# Substitutions in an antibody Fv designed against a DUF982 domain-containing protein

The target was a DUF982 domain-containing protein from the Rhizobium/Agrobacterium group: MARTHWQQPVTIGRDVIAGPHEAIRFMDRHWPPIKGMCFARAHLSCLAALDGRETAEDARLRFEAAVSEAKLH

The starting Fv, with its heavy chain (HC) and light chain (LC) each numbered sequentially, was: VH: QVQLVQSGAEVKKPGSSVKVSCKASGYTSDLYSIHWVRQAPGQGLEWIGVILMFILFPAYNQKFKGRATITADKSTSTAYMELSSLRSEDTAVYYCARLHIIESPNSPPKIVWGQGTLVTVSS VL: QIQLTQSPSSLSASVGDRVTITCSASSSISYAYWYQQKPGKAPKAWIYKTSNLYSGVPSRFSGSGSGTDYTLTISSLQPEDFATYYCQQTYELPFTFGGGTKVEIK

Predicted starting complex, target first:
């Protein structure tokens, strides 16, 4: 699978999330209990971006919304 | 060769529940989602909800909140959609679909739909 | 939630005709997705990200649009193209579909 990267990676504390694949791994393995519709949308968008059905930037914006929903910093 | 195979048609009485299964095969990873969509006779498509298979996290269309329950069993790669308090307007073909799939870096994207499950709600 | 209005709801056309189906969203969306469905069959994915054809979709099909207005065009209608076509948005949850456009033989 070709790696898709964000020009502006998303930083959560000390973690730097460089793209949709890393975002899915982080959402699947390191996410706090606060999960809502933004989380679901971000996860779907990151999968779609890897699949070429959405852009990487769309996925980044949705991931940031999920980060905000979960109150991660 | 990915496939989604659904359980068979059901006839139900109003007020009862139905649970439709959707078994995924041919996948090498659990990084996928299973969506549920229904189609009443002569009508269009209506999204019910989704489950993120790796973490078993469901999200629902608000219209079905409280009546729809989407679950899955990772060991059998099977998703389930249960709809309770059935009414005649719930008569429809219920589809599962996998909307996001990448099998290799150079493969075009693939969408897979199950064959559909007719649920008939009648007295 | 975002409503998608397809137009026309049905049309009759002859083999060889150019056919255009429209999909109008109640608010701006990034992309439209299109499905083809024949009677008694599950929908088939047809167009993704507004203009990209899925594998196996004939080149006579095309998609375009932006914002709230999207189209699916068949440049020269063939007998196997008689079906119902649905647009879909995935911009926000819940995902929603247009009401469908039935393309029939004249």
């Amino acid at each position: 699978m070709a790696r898709t990267h964000w020009q502006q990676p998303v930083t959560i504390g000390r973690d730097v999330i460089a793209g949709p694949h890393e975002a899915i791994r982080f959402m699947d393995r390191h996410w706090p209990p606060i999960k809502g519709m933004c989380f679901a949308r971000a996860h779907l968008s990151c999968l779609a971006a890897l699949d070429g059905r959405e852009t990487a930037e769309d996925a980044r914006l949705r991931f940031e919304a999920a980060v905000s929903e979960a109150k991660l910093h | 060769q990915v496939q989604l195979v659904q359980s068979g048609a059901e006839v139900k009485k109003p007020g009862s529940s139905v649970k439709v299964s959707c078994k995924a095969s041919g996948y090498t990873s659990d990084l996928y989602s299973i969506h549920w969509v229904r189609q009443a006779p002569g009508q269009g498509l209506e999204w019910i909800g989704v489950i993120l298979m790796f973490i078993l996290f469901p999200a629902y269309n608000q219209k079905f909140k409280g009546r729809a329950t989407i679950t899955a069993d990772k060991s059998t790669s099977t998703a389930y959609m249960e709809l309770s308090s059935l009414r005649s307007e719930d008569t429809a073909v219920y589809y599962c679909a996998r909307l996001h799939i990448i099998e290799s870096p150079n493969s075009p994207p693939k969408i897979v739909w199950g064959q559909g499950t007719l649920v008939t709600v009648s007295s | 939630q975002i409503q998608l209005t397809q137009s026309p709801s049905s049309l009759s056309a002859s083999v060889g005709d150019r056919v255009t189906i429209t999909c109008s969203a109640s608010s701006s969306i990034s992309y439209a997705y299109w499905y083809q469905q024949k009677p008694g069959k599950a929908p088939k994915a047809w167009i993704y990200k507004t203009s990209n054809l899925y594998s196996g979709v004939p080149s006579r099909f095309s998609g375009s649009g932006s914002g709230t207005d999207y189209t699916l065009t068949i440049s020269s209608l063939q007998p196997e193209d008689f079906a119902t076509y649905y647009c879909q948005q995935t911009y926000e949850l819940p995902f929603t579909f247009g009401g469908g456009t039935k393309v029939e033989i004249k």

All structures and binding outcomes described here were predicted by computation, not measured.

## HC I102R

With I102R in HC CDR3, the design scored above the starting Fv. HC Ile102 had rested against target Leu50 and Asp51. The arginine gave up the leucine contact but stayed against Asp51 and formed a hydrogen bond to it through its own backbone. That bond, and a more polar side chain beside the acid, may explain the gain. The substitution was carried forward.

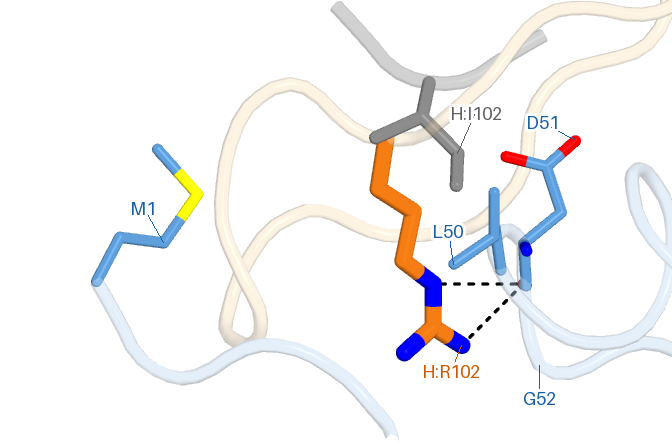
HC I102R, with the old side chain in gray, the new one in orange, and target Met1, Leu50, Asp51 and Gly52 in blue. The close-ups each come from a single predicted structure, whose polar contacts are dashed; the text counts only contacts that most of the models share.

## HC H100R

H100R, also in HC CDR3, scored level with the best design so far and was not kept. Histidine and arginine each only grazed target Asp51, so the added positive charge apparently found no firm partner.

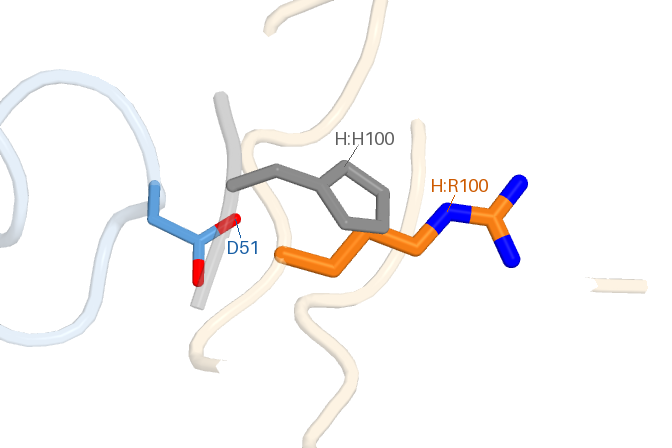
HC H100R beside target Asp51.

## HC V50W

The design carrying V50W in HC CDR2 scored far below the best so far and was dropped. HC Val50 had made a hydrophobic contact with Leu44 on a target helix. The tryptophan variant could not be placed reliably on the target, suggesting that the indole ring was too large for this space.

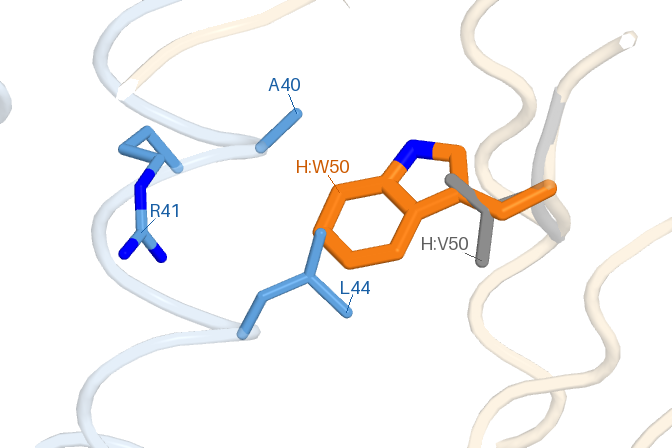
HC V50W laid onto the earlier design's pose, with target Ala40, Arg41 and Leu44.

## HC Y32F/I55T

Combining Y32F in HC CDR1 with I55T in HC CDR2 left the score about the same, and neither was retained. HC residue 32 skimmed target Leu47 with or without its hydroxyl. HC Ile55 had lain against target Asp28 and Phe39, whereas the smaller, polar threonine met Asp28 and His43. Other contacts shifted in ways that may have cancelled: HC Phe54 gained target Ile24 and HC Phe57 gained target Ala40, for example, while HC His35 lost target Leu44.

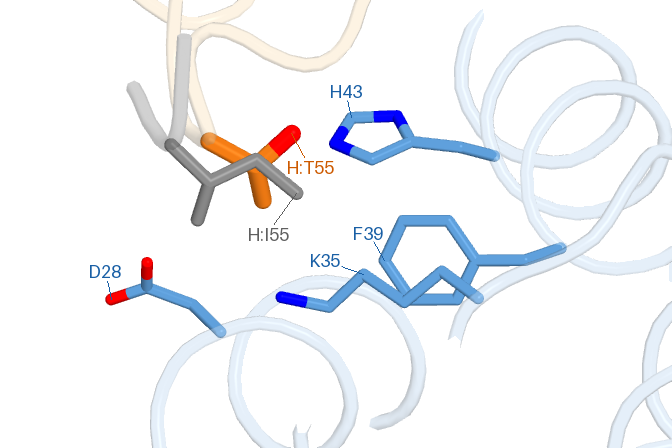
HC I55T with target Asp28, Lys35, Phe39 and His43.

## HC P109V/LC K49Y

P109V in HC CDR3, together with K49Y in LC CDR2, scored on a par with the best design so far. HC Val109 kept the proline's contact with target Arg53 but not with Asp51. LC Lys49 had lain along target Arg53 and Glu54; the tyrosine covered Glu54, Thr55 and Asp58 and hydrogen-bonded to Asp58. LC Tyr31 meanwhile moved its hydrogen bonding from target Asp58 to Glu54 and Arg62. The polar network seemed rearranged without net benefit, and the pair was set aside.

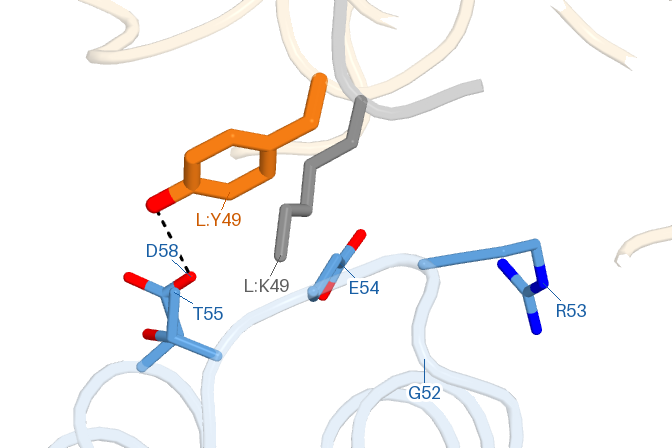
LC K49Y with target Arg53, Glu54, Thr55 and Asp58.

## LC S30G

S30G in LC CDR1 made no appreciable difference to the score and was not adopted. The serine had only brushed target Asp58, and glycine made no consistent contact, so there was probably little to lose.

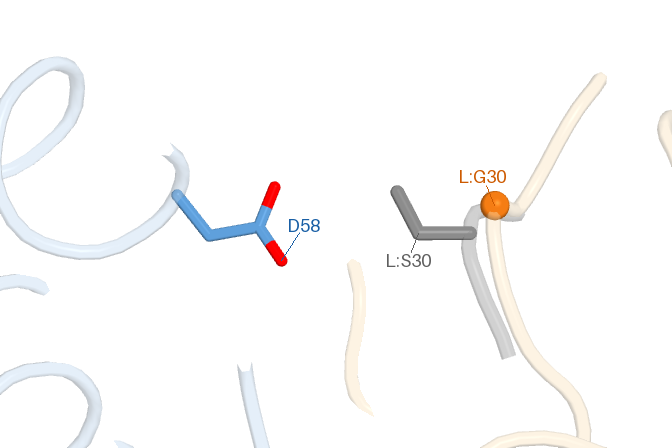
LC S30G near target Asp58.

## HC L31K

The design with L31K in HC CDR1 scored about the same as the best so far, which stayed in place. HC Leu31 had made glancing contact with target His21, Ile24, Asp28 and Leu47. Lysine settled against Ile24 and formed a salt bridge with Asp28. Any benefit may have been offset as HC Pro109 parted from target Asp51 and LC Tyr33 lost its packing against target Arg53.

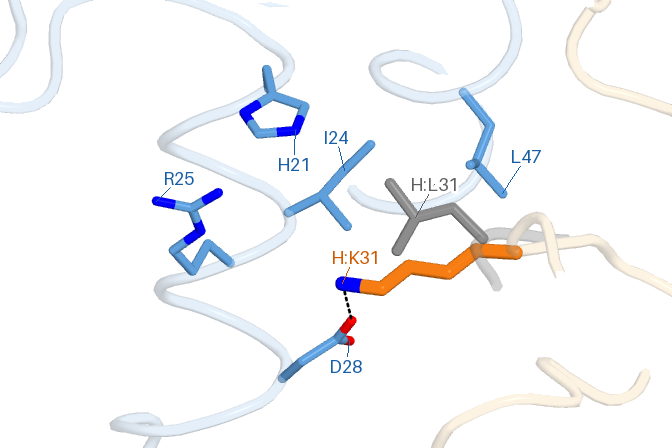
HC L31K with target His21, Ile24, Asp28 and Leu47.

## HC K110H/LC Y48D

Pairing K110H in HC CDR3 with Y48D in the LC framework gave a design that scored below the best so far, and both were discarded. HC Lys110 had been marginally in touch with target Asp51, and histidine held no stable contact. LC Tyr48 had covered target Gly52 and Arg53, whereas the short aspartate scarcely reached Arg53 despite its complementary charge. LC Tyr31 also lost its hydrogen bond to target Asp58. Lost aromatic packing is a plausible cause, although neither substitution was tested alone.

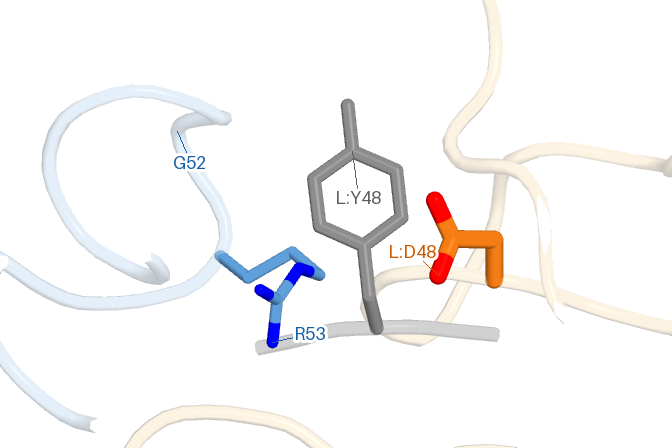
LC Y48D with target Gly52 and Arg53.

## HC L31I/S33G

L31I/S33G in HC CDR1 roughly matched the score of the best design so far and was not taken further. HC Ile31 exchanged the leucine's glancing contacts for a firmer one with target Ile24. HC Ser33 had skimmed target Leu44 and Leu47, and glycine skimmed only Leu47. These peripheral changes were presumably too small to matter.

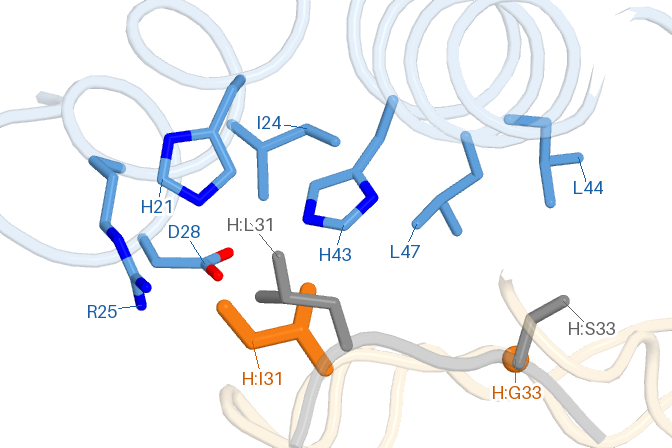
HC L31I/S33G with nearby target residues, including Ile24, Leu44 and Leu47.

## HC L52W

With L52W in HC CDR2, the design scored far below the best so far and was rejected. HC Leu52 had fitted against His43 and Leu44 on a target helix. No dependable arrangement of the complex emerged with tryptophan, so crowding by the larger ring is a likely but unconfirmed explanation.

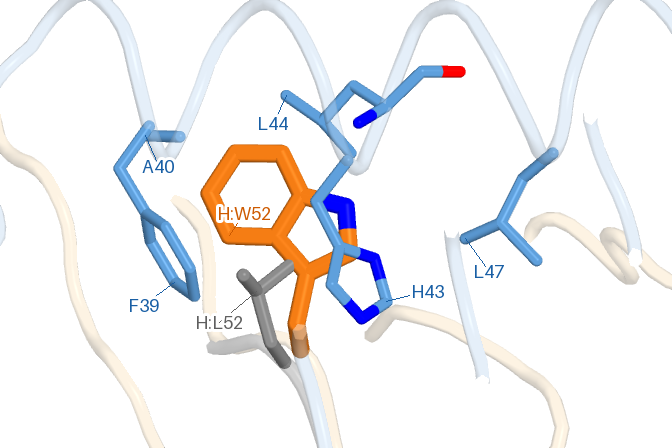
HC L52W laid onto the earlier design's pose, with target Phe39, Ala40, His43, Leu44 and Leu47.

## HC F54S

F54S in HC CDR2 scored above the best design so far. HC Phe54 had leaned on target Asp28 and Arg29, while serine hydrogen-bonded to Asp28. A small hydroxyl probably suited this charged patch better than a nonpolar ring. The gain came even though HC His35, Pro105 and Pro109 lost contact with target Leu44, Met1 and Arg53, respectively. F54S was carried forward with I102R.

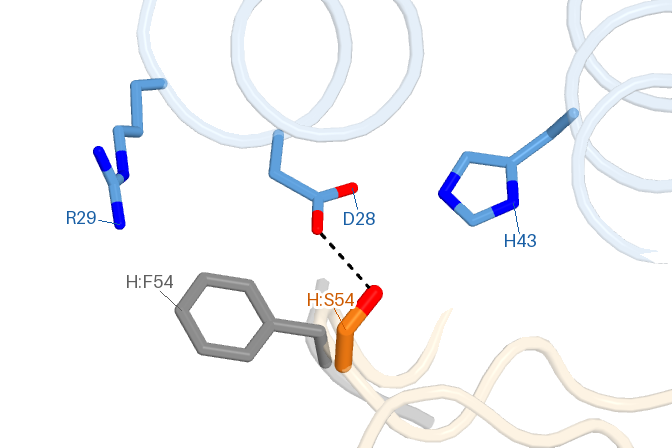
HC F54S with target Asp28, Arg29 and His43.

## HC L99K/H100G

Adding L99K/H100G in HC CDR3 produced a design that scored above the best so far, and both were kept. HC Lys99 lay against target Arg53 as the leucine had, although this brought two positive charges close together. HC His100 had only grazed target Asp51, whereas the glycine backbone hydrogen-bonded to Arg53. HC Ser54 also gained a hydrogen bond to target His43, and HC Pro109 and LC Phe95 came against target Arg53 and Leu44, respectively. Glycine's flexibility may have let the loop seat better, but the effects of the two substitutions could not be separated.

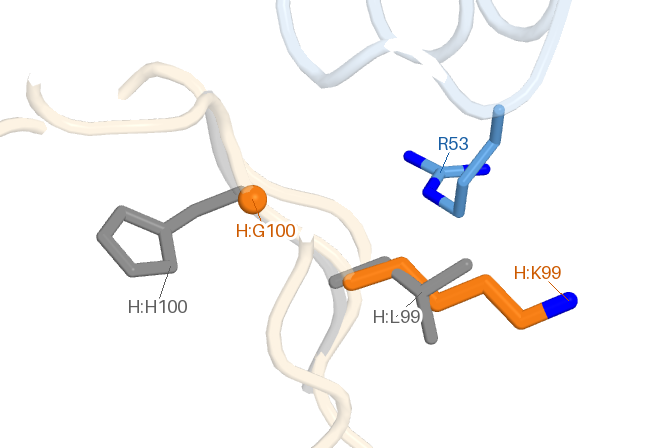
HC L99K/H100G beside target Arg53.

## HC L52I/I101R

L52I in HC CDR2 and I101R in HC CDR3 together scored level with the best design so far and were not retained. HC Ile52 kept target His43 but lost Leu44. HC Ile101 had touched target Met1, Leu47 and Leu50, of which arginine kept only Leu50. The hydrogen bonds from HC Ser54 to target His43 and from HC Gly100 to target Arg53 also disappeared. The contacts did not explain why the score held.

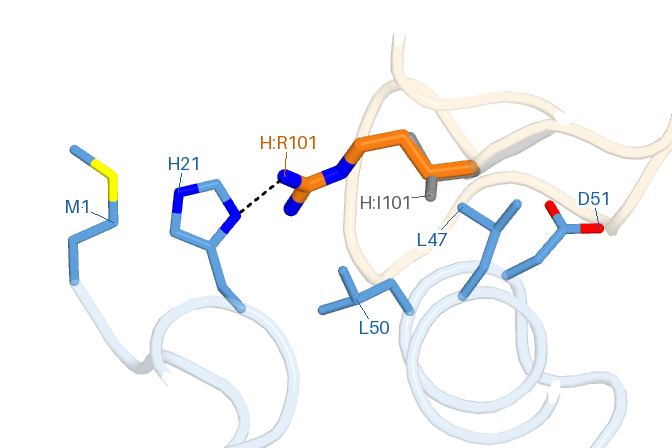
HC I101R with target Met1, His21, Leu47, Leu50 and Asp51.

## HC F57Y

The score was essentially unchanged by F57Y in HC CDR2, and phenylalanine stayed. Both rings lay against target Lys35 and Phe39, with tyrosine adding a hydrogen bond to the Lys35 backbone. That bond may have done little more than replace one to water.

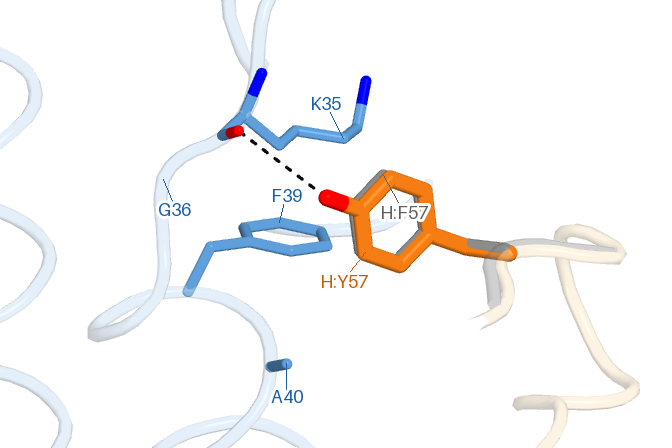
HC F57Y with target Lys35, Gly36, Phe39 and Ala40.

## HC R102Y/LC L93M

A design combining R102Y in HC CDR3 with L93M in LC CDR3 scored about even with the best so far and did not replace it. HC Tyr102 lost the arginine's packing against target Asp51, preserved the backbone hydrogen bond to it, and added a backbone-to-backbone bond with target Leu50. LC Met93 extended the leucine's contact with target Met37 to Ala40 and Arg41, while HC Pro109 lost target Arg53. The backbone bond at HC position 102 may therefore matter more than the charge, though the accompanying substitution left this uncertain.

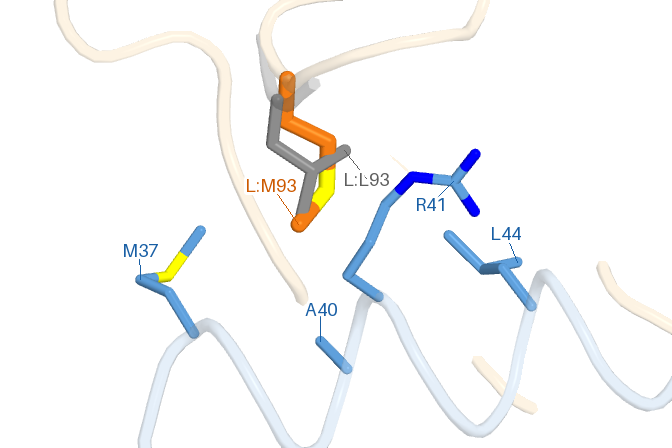
LC L93M with target Met37, Ala40, Arg41 and Leu44.

## HC F54S/L99K/H100G/I102R

The best design overall carried HC F54S/L99K/H100G/I102R with an unchanged LC. It scored far above the starting Fv, and its interface was predicted with confidence. Its sequence was: VH: QVQLVQSGAEVKKPGSSVKVSCKASGYTSDLYSIHWVRQAPGQGLEWIGVILMSILFPAYNQKFKGRATITADKSTSTAYMELSSLRSEDTAVYYCARKGIRESPNSPPKIVWGQGTLVTVSS VL: QIQLTQSPSSLSASVGDRVTITCSASSSISYAYWYQQKPGKAPKAWIYKTSNLYSGVPSRFSGSGSGTDYTLTISSLQPEDFATYYCQQTYELPFTFGGGTKVEIK

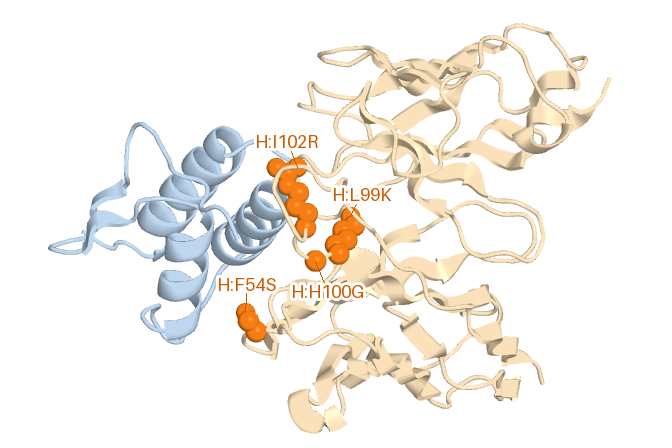
The final complex, with the target in pale blue, the binder in pale orange and the side chains that differ from the start as orange spheres.

Against the target's helical surface at Phe39, His43 and Leu44, the predictions favored aliphatic side chains of modest size at HC positions 50 and 52, flanked by an aromatic ring at HC 57. Beside target Asp28, they preferred a small hydrogen-bonding residue at HC 54 to phenylalanine.

Around target Asp51 and Arg53, they favored backbone hydrogen bonds from HC CDR3, obtained with Arg102 and with the Lys99/Gly100 pair. The LC completed the modelled interface with hydrogen bonds from Tyr31 and Tyr33 to target Asp58 and Arg53, and from the LC Thr90 and Tyr91 backbones to target Arg41. Extra polar contacts at HC 31, HC 57 or LC 49 brought no evident advantage. The predictions argued against combining HC His110 with LC Asp48, and most strongly against tryptophan at HC 50 or 52.